The target is glycine cleavage system protein H from unclassified Thermoplasmata: MTIIEGYNFPEDLYYHKDHAWAKIESDGNIRAGINDFYLKSADEITYIDLPFEDDEVIQGETCARIQSSKWIGKFVSPISGVIIKANLDLELNSTILNKSPYDKGWIIIIKPSNLKQELKNLFKVDNLRPWLKKEIEKAEKNKK

The starting binder is a nanobody of 112 residues: EVQLVESGGGLVQAGGSLRLSCVASGINVDDNVHAWYRQPPGNERDWVATIIADIILYADSVKGRFTVSRDNAKNTLYLQMNSLEPEDTATYYCWDLQRTIWGQGTLVTVSS

In silico complex, binder last:
């Protein structure tokens, strides 16, 4: 567990600027979900519109819509490729996202199409703090 | 044409070392996700290690004993296996994720 600016950011993950996380699985496929900051900002997730297996996704483009008690949001894919699995448990209980964002709250598994280059566009814990500070500032400004 | 060809297997005594090679053609070892798997006699394939760009992941059973490397000029992946044990006896396979391609395998037998 690595706490940065009050939010949990595991060291073994990559982080997209639009709040997706990516985990490189042993077989090279990518597990993806939504980070702790976004989910704490959204409060309780009430609904997620999951994408389908075999859908093509592009790094940084929306591939699911989410609804929380506060707003309508989005889940972007952190990596381009083809979806090989979507987490159907989230249709039954979307609050899994809030309770277990990095374990049970995974959203999709992707067979990547351009992983080497696209990893260069993602943060690790060593370099995400300046970006996260800006996101926190934006969130505070928008409360007004 | 895309191929992966493993070599370097053989019979070795426990405590010994072997280096396996995986020569790729039709694909670039630097650009893709590659892995080593092994299949012990009568068992399913087990994951050994994965290389993605500069990232290398190892199965717990081989950490500290096995090392993956590559030579981009030869388009070759290597698996250096040290401190071999009889449980390491298996056919070793090279794998490319993007093309979903296995090599033919190379047999490693570790005698006690």
């Amino acid at each position: 567990m690595t706490i940065i600016e009050g939010y949990n950011f595991p060291e073994d993950l990559y982080y997209h600027k639009d709040h997706a996380w990516a985990k490189i699985e042993s077989d090279g496929n990518i597990r993806a979900g939504i980070n702790d900051f976004y989910l704490k900002s959204a409060d309780e997730i009430t609904y997620i519109d999951l994408p389908f297996e075999d859908d093509e996704v592009i790094q940084g483009e929306t591939c699911a819509r989410i609804q929380s008690s506060k707003w309508i949001g989005k889940f972007v894919s952190p990596i381009s490729g083809v979806i090989i699995k979507a987490n159907l448990d989230l249709e039954l209980n979307s609050t899994i996202l809030n309770k277990s964002p990095y374990d049970k709250g995974w959203i999709i598994i992707i067979k990547p199409s351009n992983l080497k280059q696209e990893l260069k566009n993602l943060f690790k814990v060593d370099n995400l703090r300046p970006w996260l500070k800006k996101e926190i500032e934006k969130a505070e400004k928008n409360k007004k | 044409e895309v191929q992966l060809v493993e070599s370097g297997g053989g019979l070795v005594q426990a405590g010994g070392s072997l280096r396996l090679s995986c020569v790729a053609s039709g694909i670039n070892v630097d650009d893709n996700v590659h892995a080593w798997y092994r299949q012990p006699p009568g068992n399913e394939r087990d994951w050994v290690a994965t290389i993605i760009a500069d990232i290398i992941l190892y199965a717990d059973s081989v950490k500290g004993r096995f090392t993956v490397s590559r030579d981009n000029a030869k388009n070759t992946l290597y698996l250096q296996m040290n401190s071999l044990e009889p449980e390491d006896t298996a056919t070793y396979y090279c794998w490319d994720l993007q093309r979903t391609i296995w090599g033919q395998g190379t047999l490693v037998t570790v005698s006690s």

The site spans the target's strand residues Y14, I24, E25, G28, N29, K111 and P112, loop residues S26 and D27, and helix residues L115, K116 and L119. Numbering runs sequentially along each chain and follows no antibody scheme. Every structure here, and every verdict on whether a mutation helps, harms or preserves binding, is computed rather than measured.

At the start, the binder's D30 in CDR1 forms a salt bridge with target K116. Framework W47 and CDR2's T50 hydrogen-bond to the backbone of target S26. Further along CDR2, I52 lies against target I24 and L115, and A53 against target K116. In CDR3, L97 rests on target G28, N29 and P112, while T100 hydrogen-bonds to target K111.

Our model suggests that I55→D with L97→Y greatly hinders recognition of the target. In CDR2, I55 only grazes target Y14, I24 and L119, whereas L97 sits snugly by target G28. The variant cannot be placed reliably, so its contacts are unknown. A charge near hydrophobic residues or a bulky ring in leucine's place could be responsible. The starting sequence remains the working design.

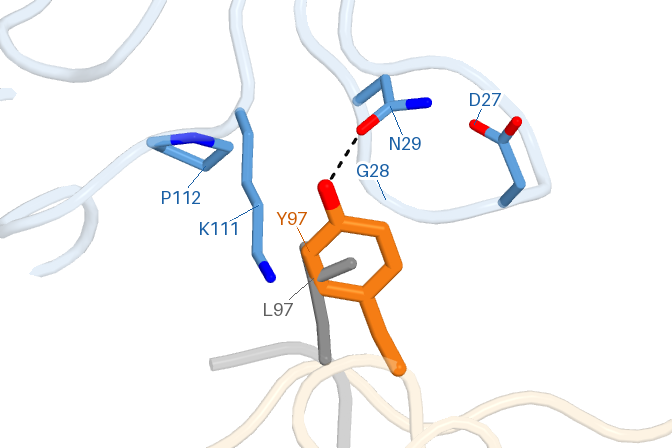
L97→Y near target G28, N29 and P112, with the old side chain gray, the new one orange and target residues blue. The close-ups each come from a single predicted structure, whose polar contacts are dashed; some don't hold up in repeat predictions, and the text doesn't count them.

The predicted affinity of the I55→W, L97→F variant also falls sharply, and no dependable complex emerges. Both replacements are hydrophobic, so keeping that character is not enough. The rings may be too large or rigid for the space beside target I24 or G28, though either mutation could account for the loss.

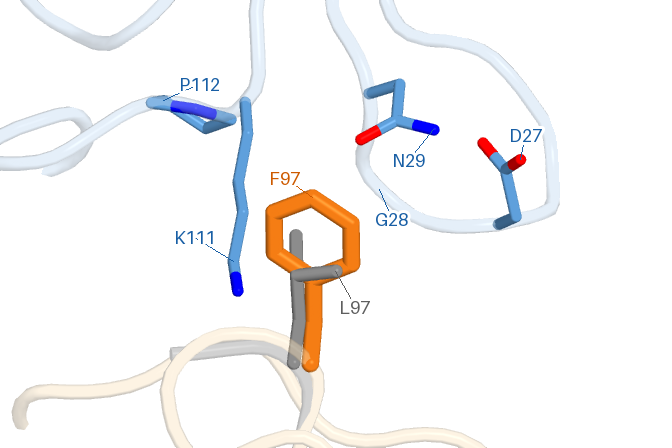
L97→F beside target G28, N29 and P112.

If the binder undergoes D30→H and A53→S, its complex is expected to form far less readily. Both original residues meet target K116, whose side chain offers a charged tip and a hydrocarbon stem. Histidine lacks the negative charge for the salt bridge, and serine may suit the stem less well than alanine. With no trustworthy structure, these remain inferences.

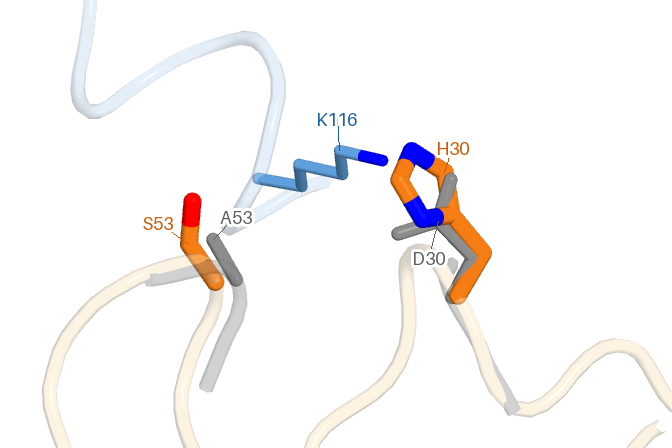
D30→H and A53→S beside target K116, with the variant laid onto the earlier design's pose.

The model suggests that D31→G, I52→V and L57→F together enhance recognition. In CDR2, L57 only brushes target I24 and E25, but the broader F57 lies against I24 and S26. The smaller V52 keeps target I24 and gives up L115. In CDR1, G31 lightly touches target K116, where D31 has no steady partner.

Other binder residues shift too: D54 gains a salt bridge to target K116 and T50 settles against target S26, while W47 loses its hydrogen bond and L97 loses its packing on target P112. The ring and the added bridge plausibly outweigh the losses, but no single mutation can take the credit. All three are carried forward in the working design.

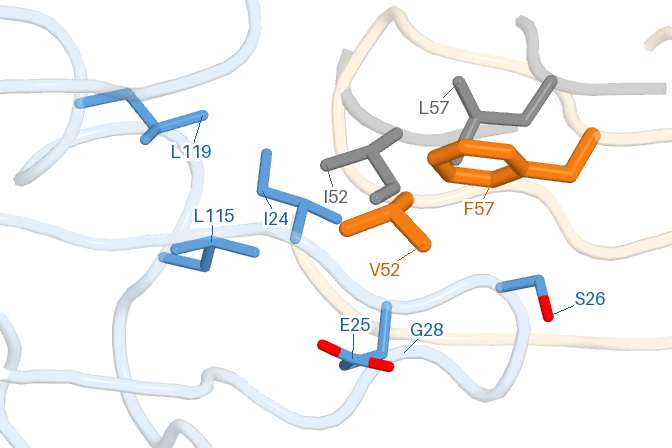
I52→V and L57→F among target I24, E25, S26 and L115.

With A53→V and I55→V, computed affinity is roughly maintained. V53 reaches target L115 as well as K116, while V55 loses isoleucine's light touch on target Y14 and I24. The binder's D54 salt bridge also disappears. The gain and losses may cancel, and neither mutation is kept.

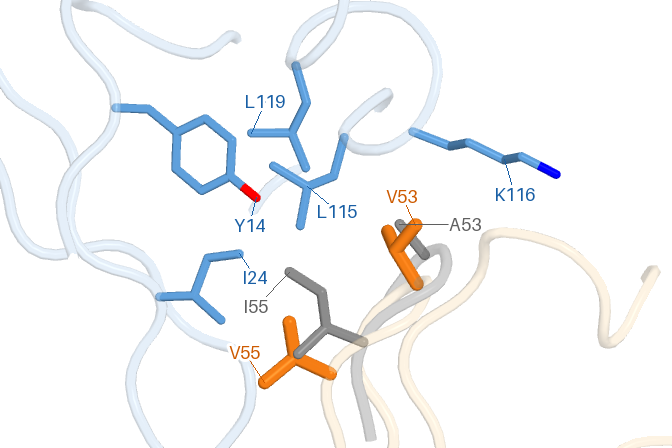
A53→V and I55→V near target Y14, I24, L115 and K116.

If the working design undergoes V33→T and F57→H, the complex is predicted to form much less readily. V33 in CDR1 rests on target G28, and F57 covers target I24 and S26. Both mutations make a nonpolar contact more polar, but the variant has no reliable placement, and this design alone cannot separate their effects.

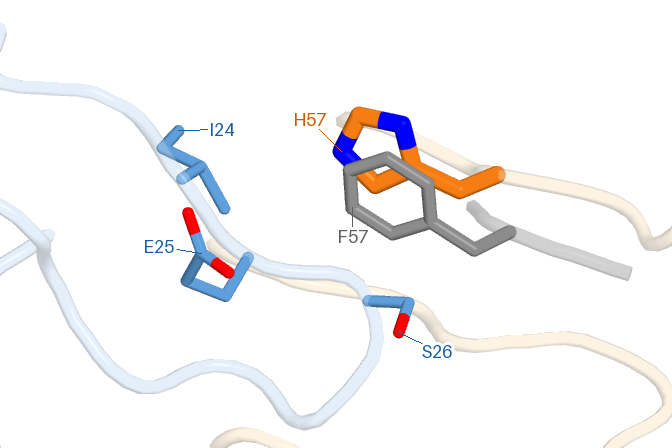
F57→H beside target I24, E25 and S26.

Our model indicates that A53→V with L97→T severely hinders recognition, leaving no credible complex. Valine at 53 is tolerated alongside I55→V, so suspicion falls on L97→T. In the working design, leucine lies against target G28 and K111, a surface that the shorter, more polar threonine may fail to cover.

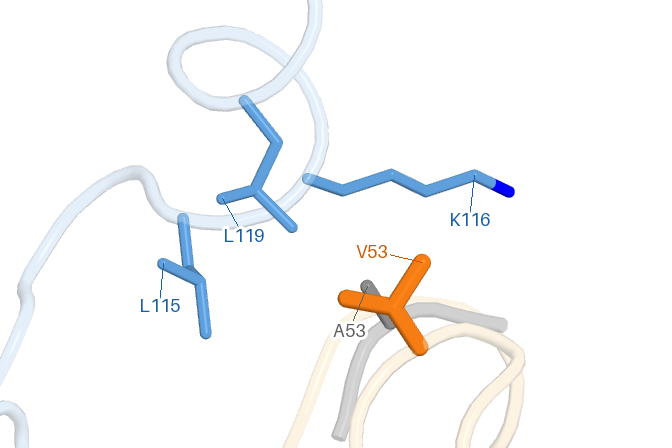
A53→V near target L115, K116 and L119.

The D30→N, T50→L, V52→I variant's predicted affinity drops steeply. Asparagine removes a charge paired with target K116, and leucine has no hydroxyl to offer the backbone of target S26. I52 merely restores the starting residue beside target I24, so the other two seem likelier causes, although the new contacts are unresolved.

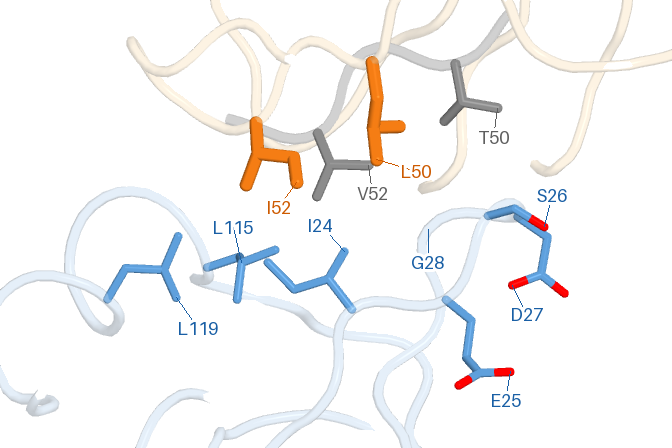
T50→L and V52→I near target I24, S26 and G28.

With I55→T, F57→M and Q98→E, the complex is expected to form far less readily. In CDR3, Q98 hydrogen-bonds through its backbone to target K111 and also bonds to the backbone of target P112. Glutamate loses the amide's hydrogen donor, methionine removes the flat ring over target I24, and threonine adds polarity near target Y14. Any of these may contribute, and no firm structure distinguishes them.

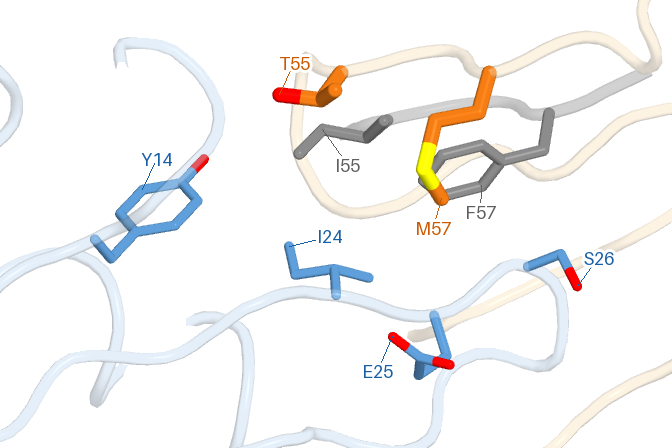
I55→T and F57→M near target Y14, I24, E25 and S26.

The model suggests that G31→F, I55→M and L97→R strongly hinder recognition. G31 and I55 make only glancing contacts, but arginine at 97 would bring a positive charge toward target K111. Repulsion is plausible, as is strain from replacing a flexible glycine, though the variant finds no convincing position.

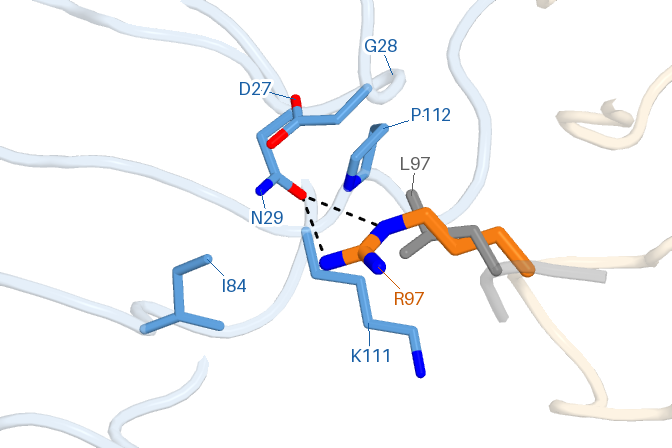
L97→R near target D27, G28, N29 and K111.

Computed affinity decreases greatly for the G31→W, A53→W variant. Two very small residues beside target K116 become the largest available. The bound arrangement is uncertain, but crowding could keep that lysine from the binder's D30 and D54.

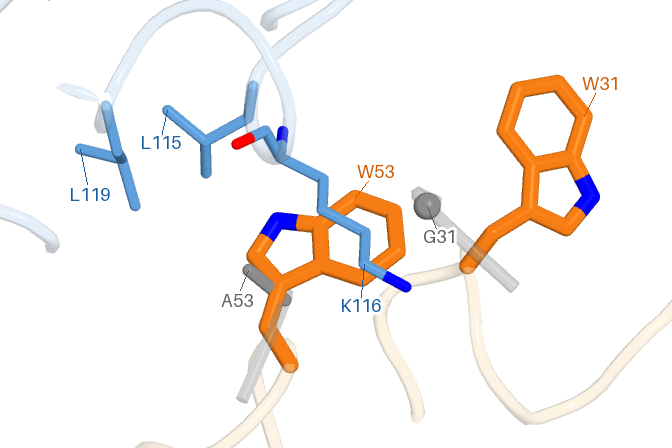
G31→W and A53→W near target L115, K116 and L119.

If the binder undergoes G31→L, A53→N and L97→H, the modelled complex forms much less readily, with no dependable geometry. The mutations add bulk and polarity near target K116 and put a polar ring by target G28 and K111. This fits a preference for leucine at 97 without isolating it.

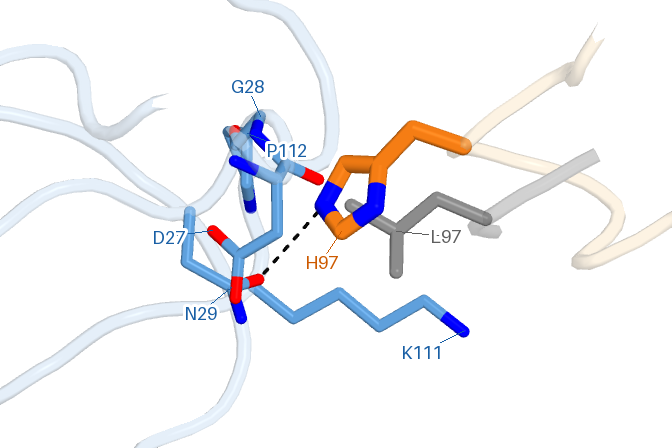
L97→H beside target G28, N29 and K111.

Our model suggests that V33→I with I55→F greatly impairs recognition. Both enlarge a hydrophobic side chain, one against target G28 and the other near target Y14 and I24. Space may be limited, but the old contacts do not explain so large a loss, and the new ones cannot be assigned.

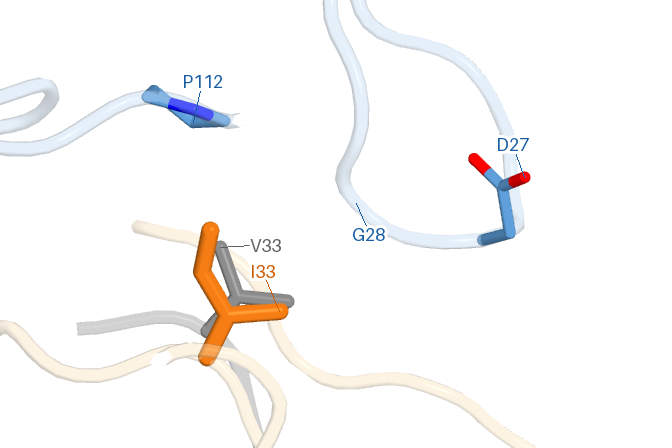
V33→I near target D27, G28 and P112.

The D30→G, T50→V variant's predicted affinity is far lower, and its placement is unreliable. Glycine removes a salt bridge to target K116. Valine has nearly threonine's shape but no hydroxyl for the backbone of target S26. This pair of positions has now fared badly twice, suggesting that at least one of the two polar contacts matters.

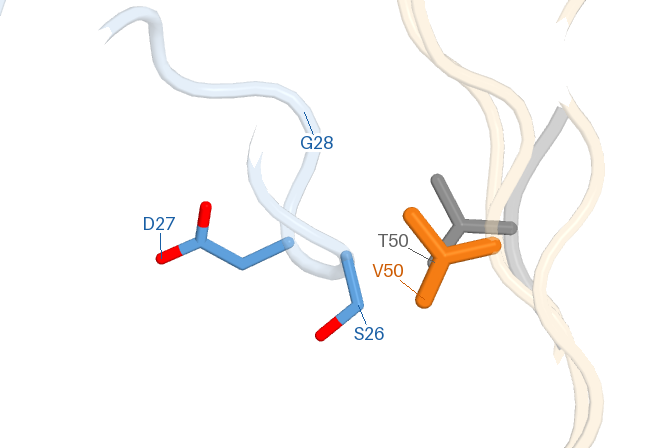
T50→V near target S26, D27 and G28, with the variant laid onto the earlier design's pose.

After V52→F, D54→E and L97→P, the complex is expected to form far less readily. Phenylalanine may crowd target I24, glutamate shifts the charge facing target K116 outward by one carbon, and proline constrains CDR3 while removing leucine's reach. Without a reliable structure, the cause stays open.

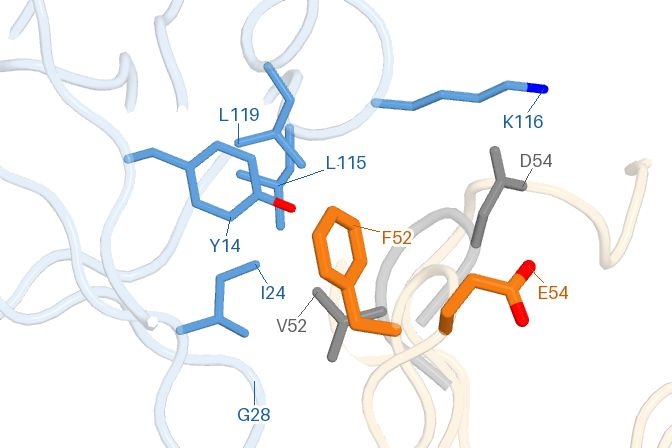
V52→F and D54→E near target I24, L115 and K116.

The model indicates that G31→A, Q98→H and T100→W hinder recognition, though less drastically. H98 only skims target K111 and P112, losing glutamine's hydrogen bonds. A31 and W100 lose faint contacts with target K116 and K111, respectively. The binder's I55 now rests on target Y14, apparently too little to compensate. The lost hydrogen bonds are a likely cause, and the working design stands.

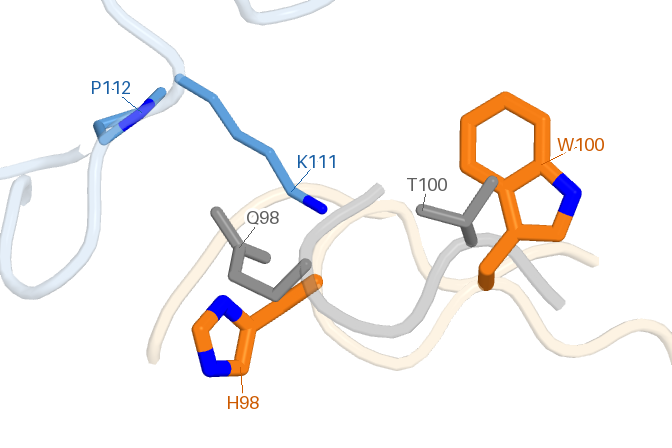
Q98→H and T100→W beside target K111 and P112.

The V33→T, R99→N variant's predicted affinity increases, and it becomes the working design. V33 sits against target G28, whereas T33 just brushes target D27 and G28. Position 99 in CDR3 has no steady contact before or after, so the contacts do not explain the gain. Because T33 is acceptable here, F57→H becomes the likelier cause of the earlier loss with V33→T.

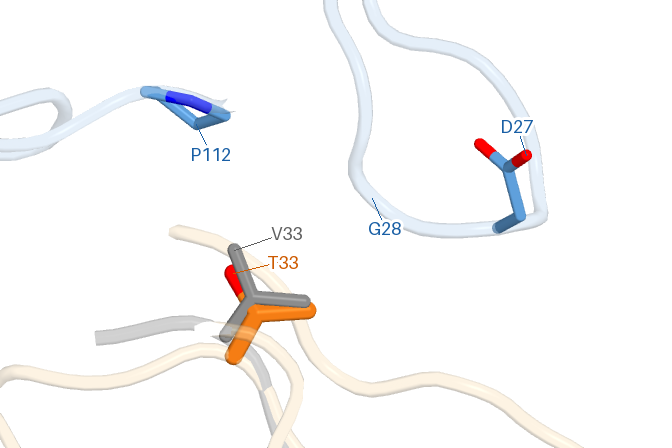
V33→T near target D27, G28 and P112.

This design is the best overall, carrying D31→G, V33→T, I52→V, L57→F and R99→N. It is predicted to bind far better than the start, with moderate confidence in its interface.

Its sequence is: EVQLVESGGGLVQAGGSLRLSCVASGINVDGNTHAWYRQPPGNERDWVATIVADIIFYADSVKGRFTVSRDNAKNTLYLQMNSLEPEDTATYYCWDLQNTIWGQGTLVTVSS

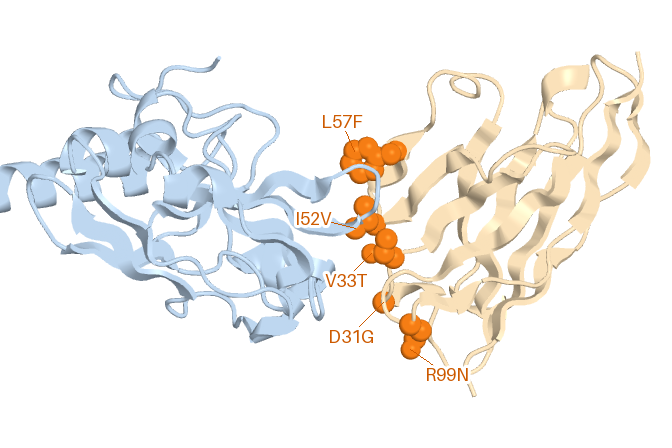
The final complex, with the target pale blue, the binder pale orange and side chains that differ from the start as orange spheres.

The predictions favor a binder that meets target K116 with aspartates at 30 and 54, although the binder's own R70 leaves a like charge nearby. They favor a small nonpolar residue at 53 against target L115 and K116, and compact V52 with aromatic F57 over target I24. At target S26, the binder's T50 supplies a hydrogen bond to the backbone and W47 supplies packing. In CDR3, the favored residues are leucine at 97, across target G28, N29 and K111, and glutamine at 98, bonded to the backbone of target P112.

The predictions disfavor designs that remove the charge at 30 and the hydroxyl at 50, add bulk around target K116, or replace F57, L97 or Q98. Since every design changes several residues at once, each preference for a single position remains an inference.